Q: The target is a JAB domain-containing protein from Xanthomonadales, possibly just one domain of it: MIGQNPLCDGQVLIEGEVLRALGTYRQHKSSDAEAGGLLLGFRRGPHLHVTACTQPFPADKRTRTSFKRTCAGHAEIAYMRWRTSQERMDYLGEWHSHPEAKASPSGIDLREWRKLLRDRRDALFFLIVGIDKHWFGIGMQSRIEPMSMRSADNEPLQAAPSAARDENCSHR

The starting design is a 66-residue minibinder: MSSFLRWFRRLIMLFGPENDEEIADVIEVFIEIIERSSDSDEDDEYRRRALRILRELLEELRRRER

The predicted pose of the binder on its target:
Amino acid sequence: MIGQNPLCDGQVLIEGEVLRALGTYRQHKSSDAEAGGLLLGFRRGPHLHVTACTQPFPADKRTRTSFKRTCAGHAEIAYMRWRTSQERMDYLGEWHSHPEAKASPSGIDLREWRKLLRDRRDALFFLIVGIDKHWFGIGMQSRIEPMSMRSADNEPLQAAPSAARDENCSHR
Amino acid sequence: MSSFLRWFRRLIMLFGPENDEEIADVIEVFIEIIERSSDSDEDDEYRRRALRILRELLEELRRRER
């Protein structure tokens, strides 16, 4: 998926593999615990390319409506990715799930995200996994704004010809 | 190496430390991660410098508690 950062001239690209991994944490059942982790990838000028995520660890504190990631596990993945990429792969933000059909940030989410943005000049990308619809946002300094993301998957190359070409398909 | 310290300072905020003790706990976890990391021979100098930086930060936090 790709979207325009409303706070600058940057774009956010998130790989389909990341979205598929996060989609496994949709809280379909009332007993499903909240999940969360880090978003990892590359900063290319004002652009963010999300290529990986961390996933819940047993030591993380999880309830149906809350998630607190612990440093162990998440930090190790972030460090190893950063080191093995010659310091090019960085953390780009965070994700967590909500037990609601259409995800939206809470006042608590916004307050915690503003803490993460303090003393930073670059963007952080925020993603909330909803049952039916995800929420996407971008933060810079003291501002957090929702992002409209368009699916690159709505433009897939068809594996075989169909009876009619979809107007939403990308050219091959 | 200054890129490591800048990266580290920004990363630890993602774990929500509220005071010097919680910051020290995060630093200790990172020290263990870096000590365990299996790197090439060229990365040994990098590890030593990163560990020195983190241990110096830990000592500074301990002094502020006195």

How does it sit on the target?

A: Every structure and outcome here is computed rather than measured, with effects on binding inferred from predicted complexes. The binder has three helices. The first lays Phe4, Trp7, Leu11, Leu14 and Phe15 against a surface that includes the target's Ala75, Ala78, Trp82 and Tyr91, while its Arg10 pairs with the target's Asp122. The second sets Val29, Phe30, Ile33 and Ile34 along the target helix bearing Cys71 and Tyr79. From the third, Asp43 and Tyr46 reach the target's Arg83.

Q: Each step changes the working design, the best so far. Is Phe15Thr expected to enhance or reduce affinity?

A: It is expected to reduce it sharply, so Phe15 stays. This ring in the first helix rests against the target's Arg69, Thr70, Cys71, His74 and Ala75. With threonine, no reliable binding arrangement emerges. A short, polar side chain probably cannot fill the same space.

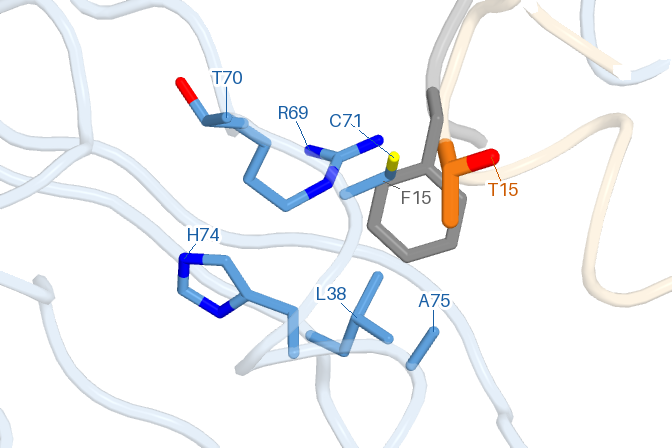
Phe15Thr near the target's Arg69, Cys71, His74 and Ala75, with the old side chain gray, the new one orange and target residues blue. These views use one predicted model apiece and draw its polar contacts as dashes; the text counts only contacts that most of the models share.

Q: What would you anticipate for binding from Arg10Leu/Leu11Val?

A: A steep predicted decline, and neither change is kept. Arg10 has a salt bridge to the target's Asp122 and lies against its Tyr91 and Arg120, while Leu11 touches the target's Ala78 and Tyr91. The variant cannot be placed with confidence. It loses a charge and some nonpolar bulk together, so this step alone cannot apportion the blame.

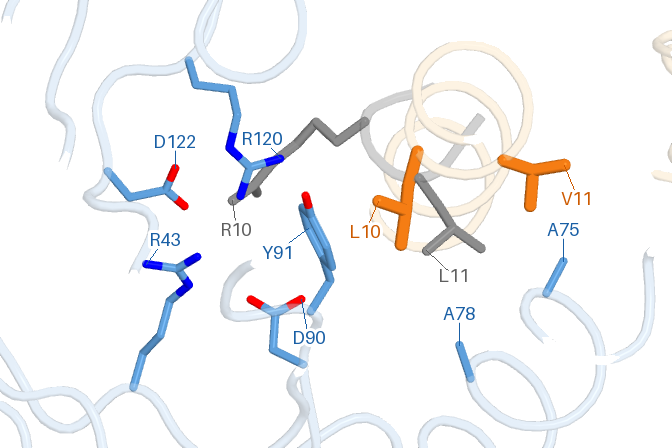
Arg10Leu/Leu11Val with the target's Ala78, Asp90, Tyr91, Arg120 and Asp122.

Q: Does Leu14Ala strengthen or weaken the complex?

A: It is predicted to strengthen it, and joins the working design. Alanine gives up leucine's contacts with the target's Leu38 and Leu116, but still touches Tyr91 and keeps the backbone hydrogen bond to Arg69. Nearby, the binder's Arg10 gains a salt bridge to the target's Asp90 and a backbone hydrogen bond to Arg120, while Trp7 loses its bond to Asp90. The binder's Phe15 trades the target's Arg69 and Thr70 for Leu38. The smaller side chain may let the first helix settle more comfortably.

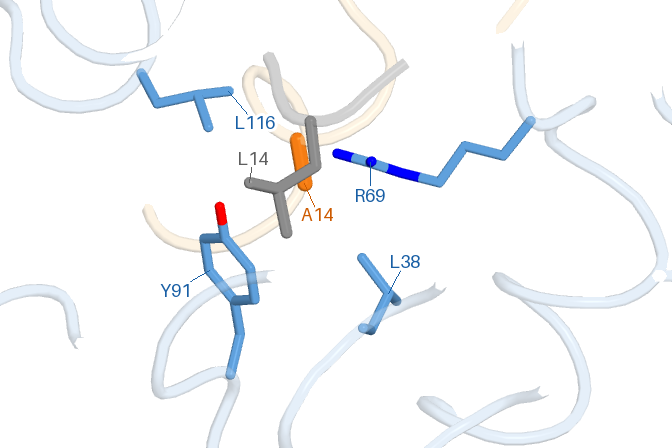
Leu14Ala with the target's Leu38, Arg69, Tyr91 and Leu116.

Q: Quick check on Ile33Arg: gain, loss or wash?

A: A large predicted loss, so Ile33 remains. From the second helix it fits against the target's Ala75, Glu76 and Tyr79, whereas arginine yields no trustworthy model of the complex. Even with a glutamate nearby, a long charged chain seems a poor substitute for compact nonpolar packing.

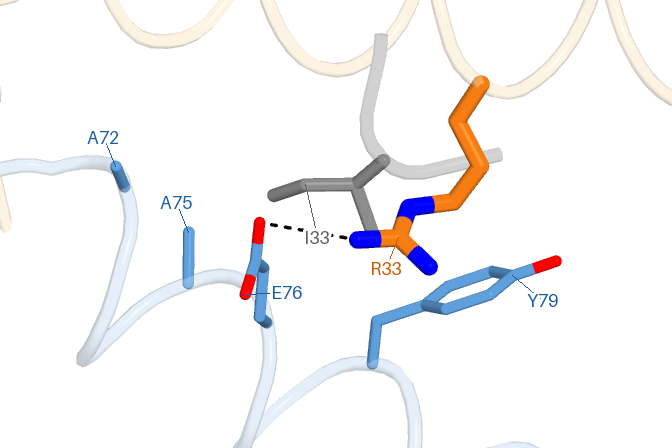
Ile33Arg with the target's Ala75, Glu76 and Tyr79.

Q: Should Met13Ser raise or lower affinity?

A: It is expected to do neither, and is not adopted. Methionine only grazes the target's Leu116, and serine just brushes that residue, Tyr91 and Arg120. The binder's Val26 slips off the target's Cys71 without apparent cost. Position 13 looks peripheral.

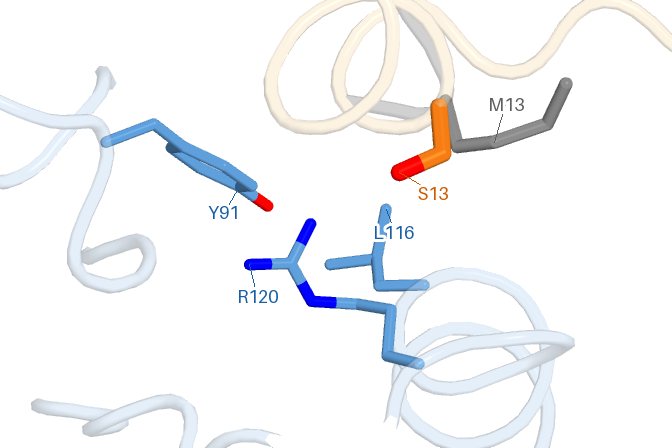
Met13Ser with the target's Tyr91, Leu116 and Arg120.

Q: If you tried Val26Ile, what would you anticipate?

A: Essentially no difference in predicted binding, so valine stays. Both branched side chains reach from the second helix to the target's Cys71, and the extra carbon finds no new partner.

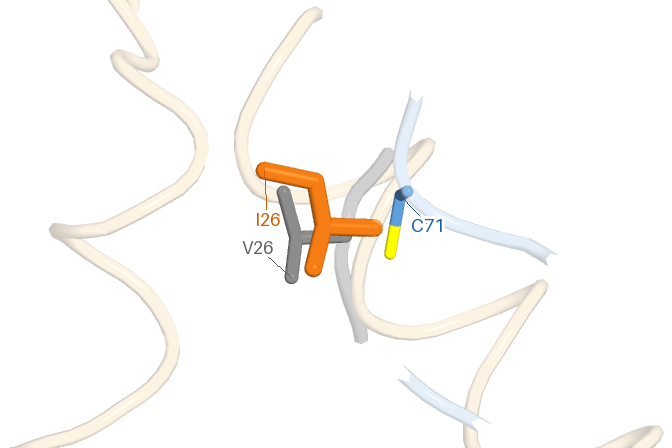
Val26Ile beside the target's Cys71.

Q: Does Tyr46His make the complex stronger or weaker?

A: Stronger, by prediction, and it is carried forward. In the third helix, tyrosine lies against the target's Trp82, Arg83 and Glu87 and hydrogen-bonds to that glutamate. The smaller histidine keeps only Trp82 and Arg83. Elsewhere, the binder's Glu18 comes near the target's like-charged Glu112. These contacts do not explain the improvement.

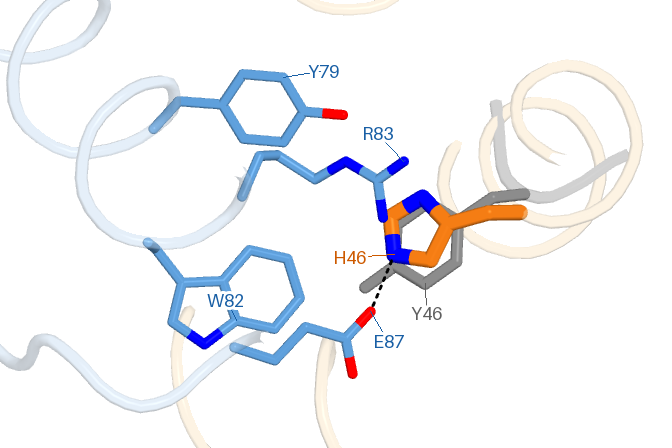
Tyr46His with the target's Trp82, Arg83 and Glu87.

Q: Is Ile34Leu a gain, a loss or a wash?

A: A predicted loss, so Ile34 is retained. Either isomer touches the target's Tyr79 from the second helix, leaving no obvious cause. Branching closer to the backbone may simply fit better here.

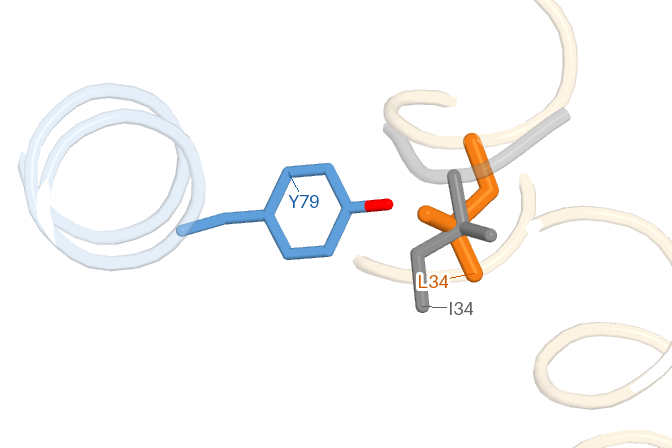
Ile34Leu beside the target's Tyr79.

Q: Is Phe30Trp expected to enhance or reduce affinity?

A: To reduce it greatly, and the change is dropped. Phenylalanine in the second helix covers the target's Cys71 and Ala75. Tryptophan keeps Ala75 but exchanges Cys71 for Tyr79. The larger ring may be too bulky to sit properly against this helix.

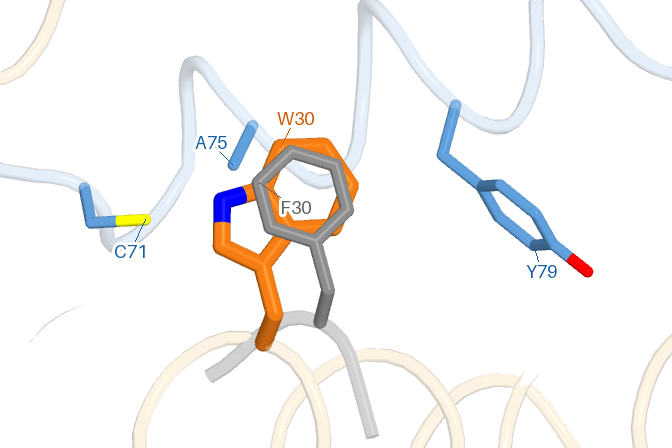
Phe30Trp with the target's Cys71, Ala75 and Tyr79.

Q: What outcome would you anticipate from His46Gln?

A: Much the same predicted binding, so histidine stays. Glutamine abandons the packing against the target's Trp82 and Arg83 and hydrogen-bonds to its Glu87 instead. One kind of contact may compensate for the other.

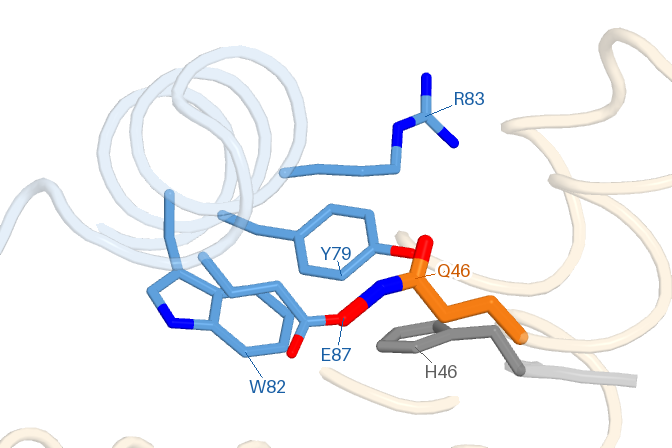
His46Gln with the target's Trp82, Arg83 and Glu87.

Q: Does Met13Pro/Gly16Tyr strengthen or weaken the complex?

A: The pair is predicted to strengthen it, and both enter the working design. Gly16, in the loop after the first helix, has no lasting contact. Tyrosine there hydrogen-bonds to the target's Glu94 and lies against Glu112, Lys115 and Leu116, while Pro13, like methionine, only skims the target. The binder's Phe15 leaves the target's His74, and its Glu18 moves away from the target's Glu112. The tyrosine's new foothold is a plausible cause, but proline could contribute by shaping the end of the helix, so the credit belongs to the pair.

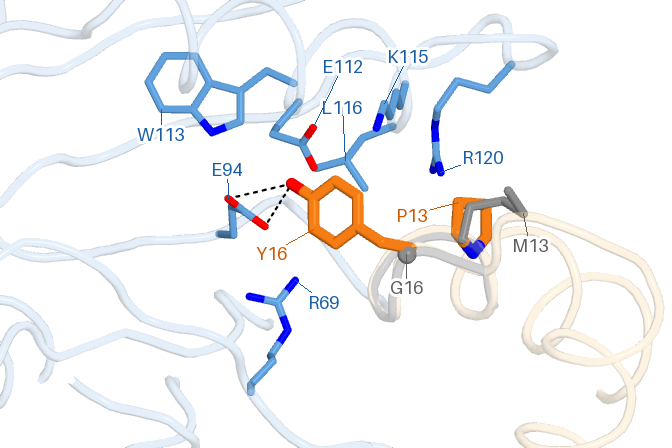
Met13Pro/Gly16Tyr with the target's Glu94, Glu112, Lys115, Leu116 and Arg120.

Q: And Val26Ile on this background: gain, loss or wash?

A: A predicted wash again, and Val26 stays. Either residue meets only the target's Cys71, so the added bulk still seems to bring nothing.

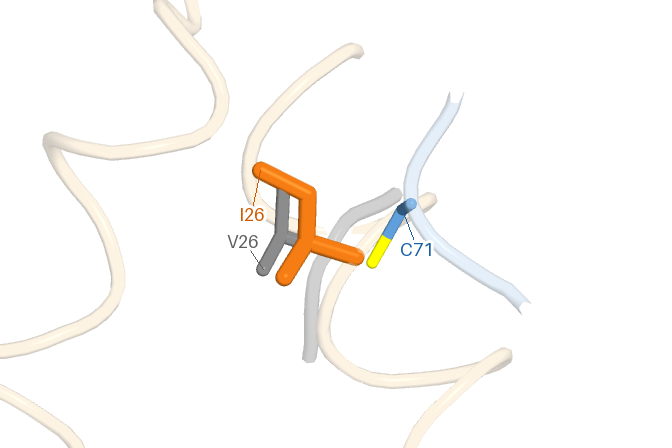
Val26Ile next to the target's Cys71.

Q: Is His46Phe expected to raise or lower affinity?

A: Neither is expected, and His46 remains. Histidine now touches just the target's Arg83, and phenylalanine adds Tyr79 and Trp82. Meanwhile the binder's Tyr16 gains packing on the target's Glu94 and loses it on Lys115. Histidine, glutamine and phenylalanine all fare alike at position 46, so broader contact there does not appear to pay.

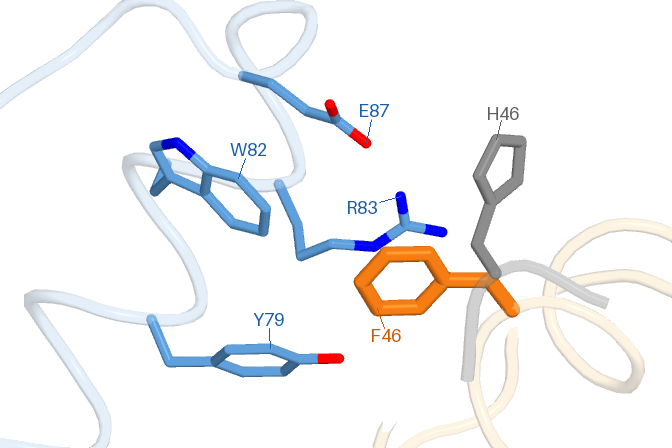
His46Phe with the target's Tyr79, Trp82 and Arg83.

Q: What would you anticipate with Val29Thr/Ser37Ala?

A: No real shift in predicted binding, and neither is taken up. Both are in the second helix. Threonine, shaped much like valine, keeps the contacts with the target's Cys71 and Ala72. Residue 37 hardly reaches the target's Tyr79 as either serine or alanine.

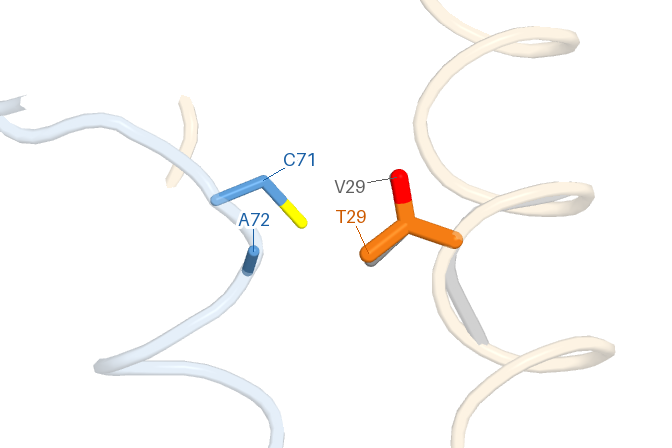
Val29Thr with the target's Cys71 and Ala72.

Q: Does Ser3Arg strengthen or weaken the complex?

A: It is predicted to do neither, so Ser3 stays. Near the start of the first helix, serine hydrogen-bonds to the target's Glu87, and arginine lies against that residue and forms a salt bridge. At the edge of the interface, competition from water and the cost of ordering a flexible chain may cancel the benefit.

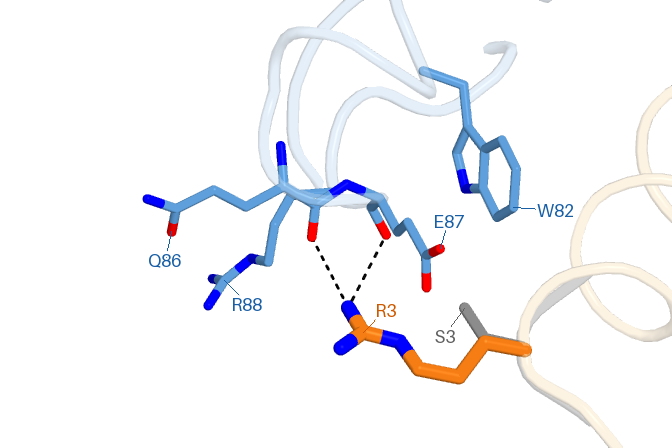
Ser3Arg with the target's Trp82, Gln86, Glu87 and Arg88.

Q: Quick check on Phe4Asp: gain, loss or wash?

A: A heavy predicted loss, and Phe4 is kept. Its ring rests on the target's Trp82. Aspartate still touches that tryptophan but brings a negative charge close to the target's Glu87. The binder's Tyr16 and His46 also lose the target's Lys115 and Arg83, respectively, though Phe15 picks up Arg69 and His74. Lost aromatic packing and charge repulsion probably both count.

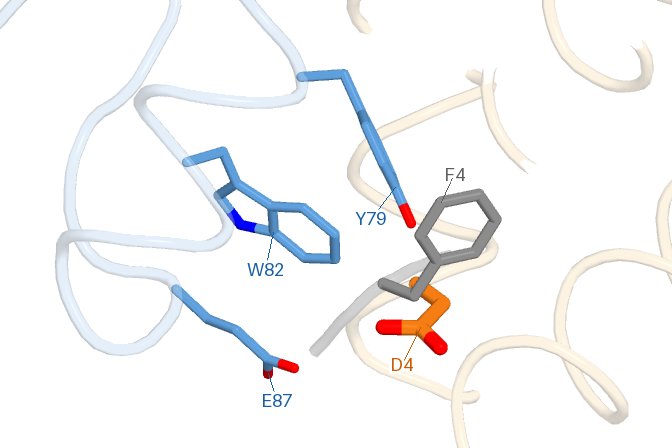
Phe4Asp with the target's Tyr79, Trp82 and Glu87.

Q: Is Leu11Val/Val29Thr expected to enhance or reduce affinity?

A: It is expected to do neither, and the working design stands. Val11 keeps the target's Tyr91 but falls short of Ala78, Thr29 holds on to Cys71 and Ala72, and the binder's Phe15 regains the target's His74. Since valine is tolerated here, Arg10Leu becomes the likelier cause of the earlier decline with Arg10Leu/Leu11Val, although the background has since changed.

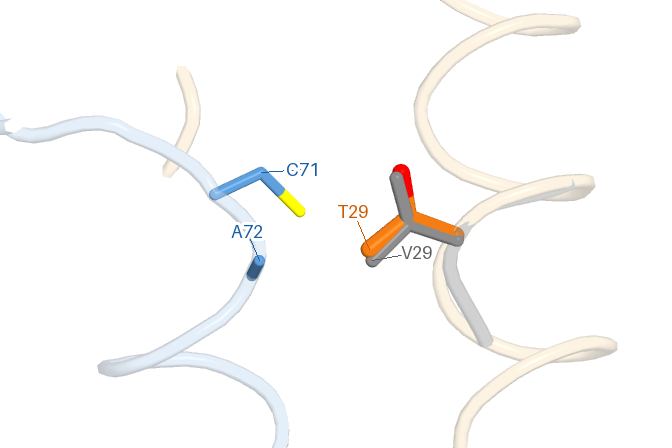
Val29Thr beside the target's Cys71 and Ala72.

Q: If you tried Phe15Tyr, what would you anticipate?

A: A decline in predicted binding, so phenylalanine stays. Tyrosine preserves the packing on the target's Cys71 and Ala75 and adds a hydrogen bond to the Ala75 backbone, but the binder's Ile33 loses the target's Tyr79. Accommodating the hydroxyl may disturb neighboring packing. Together with the threonine result, this suggests a preference for a wholly nonpolar ring.

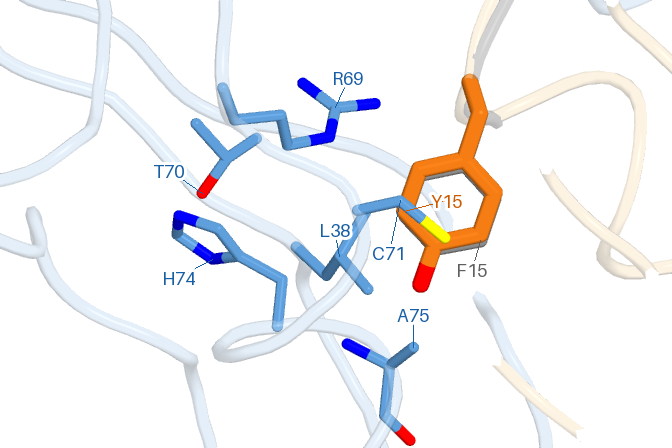
Phe15Tyr with the target's Cys71, His74 and Ala75.

Q: Does Val29Thr alone strengthen or weaken the complex?

A: Neither, by prediction, and it is not kept. The contacts with the target's Cys71 and Ala72 persist, and the binder's Tyr16 adds packing on the target's Glu94. As in the paired changes, a hydroxyl in place of a methyl seems acceptable here.

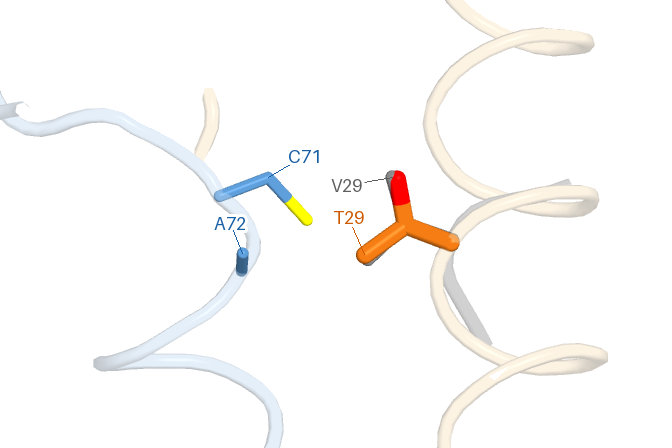
Val29Thr against the target's Cys71 and Ala72.

Q: Which design comes out best overall?

A: The one carrying Met13Pro/Leu14Ala/Gly16Tyr/Tyr46His, which has a confidently modelled interface and is predicted to bind far better than the starting design: MSSFLRWFRRLIPAFYPENDEEIADVIEVFIEIIERSSDSDEDDEHRRRALRILRELLEELRRRER

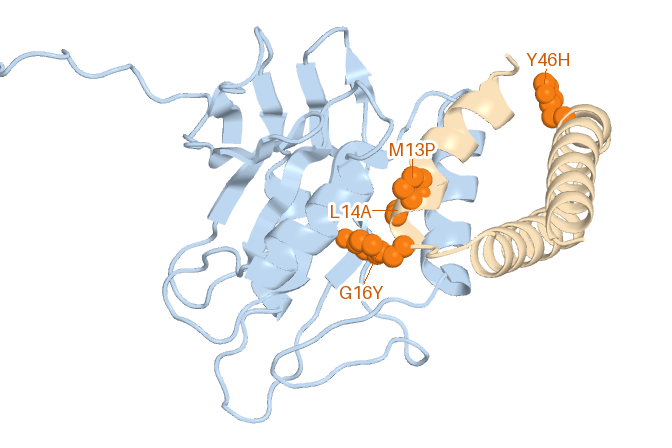
The whole final complex, with the target pale blue, the binder pale orange and side chains that differ from the start as orange spheres.

Q: What does this target want from a binder?

A: The predictions favor well-fitted nonpolar side chains along the target helix from Cys71 to Arg83. That means phenylalanine at binder position 4 against the target's Trp82, phenylalanines at 15 and 30 around its Ala75, and isoleucines at 33 and 34 against its Tyr79. The binder's Trp7 also lies on this surface, and its Arg36 and Asp43 form salt bridges with the target's Glu76 and Arg83, but these three are untested.

Toward the end of the first helix, the predictions favor a small alanine at 14 and probably arginine at 10, paired with the target's Asp90. They also favor proline at 13 together with tyrosine at 16, whose side chain reaches the target's Glu94 and Leu116. At binder position 46, histidine does better than the original tyrosine, and glutamine or phenylalanine serves about as well as histidine. Positions 3, 11, 26, 29 and 37 accept the replacements tried, without predicted gain.

The changes to avoid, by these predictions, are a negative charge at 4, a positive one at 33, threonine or tyrosine at 15, a larger ring at 30 and leucine at 34. An added hydrogen bond or salt bridge does not by itself improve predicted binding, and the fit of the central nonpolar residues appears to matter more.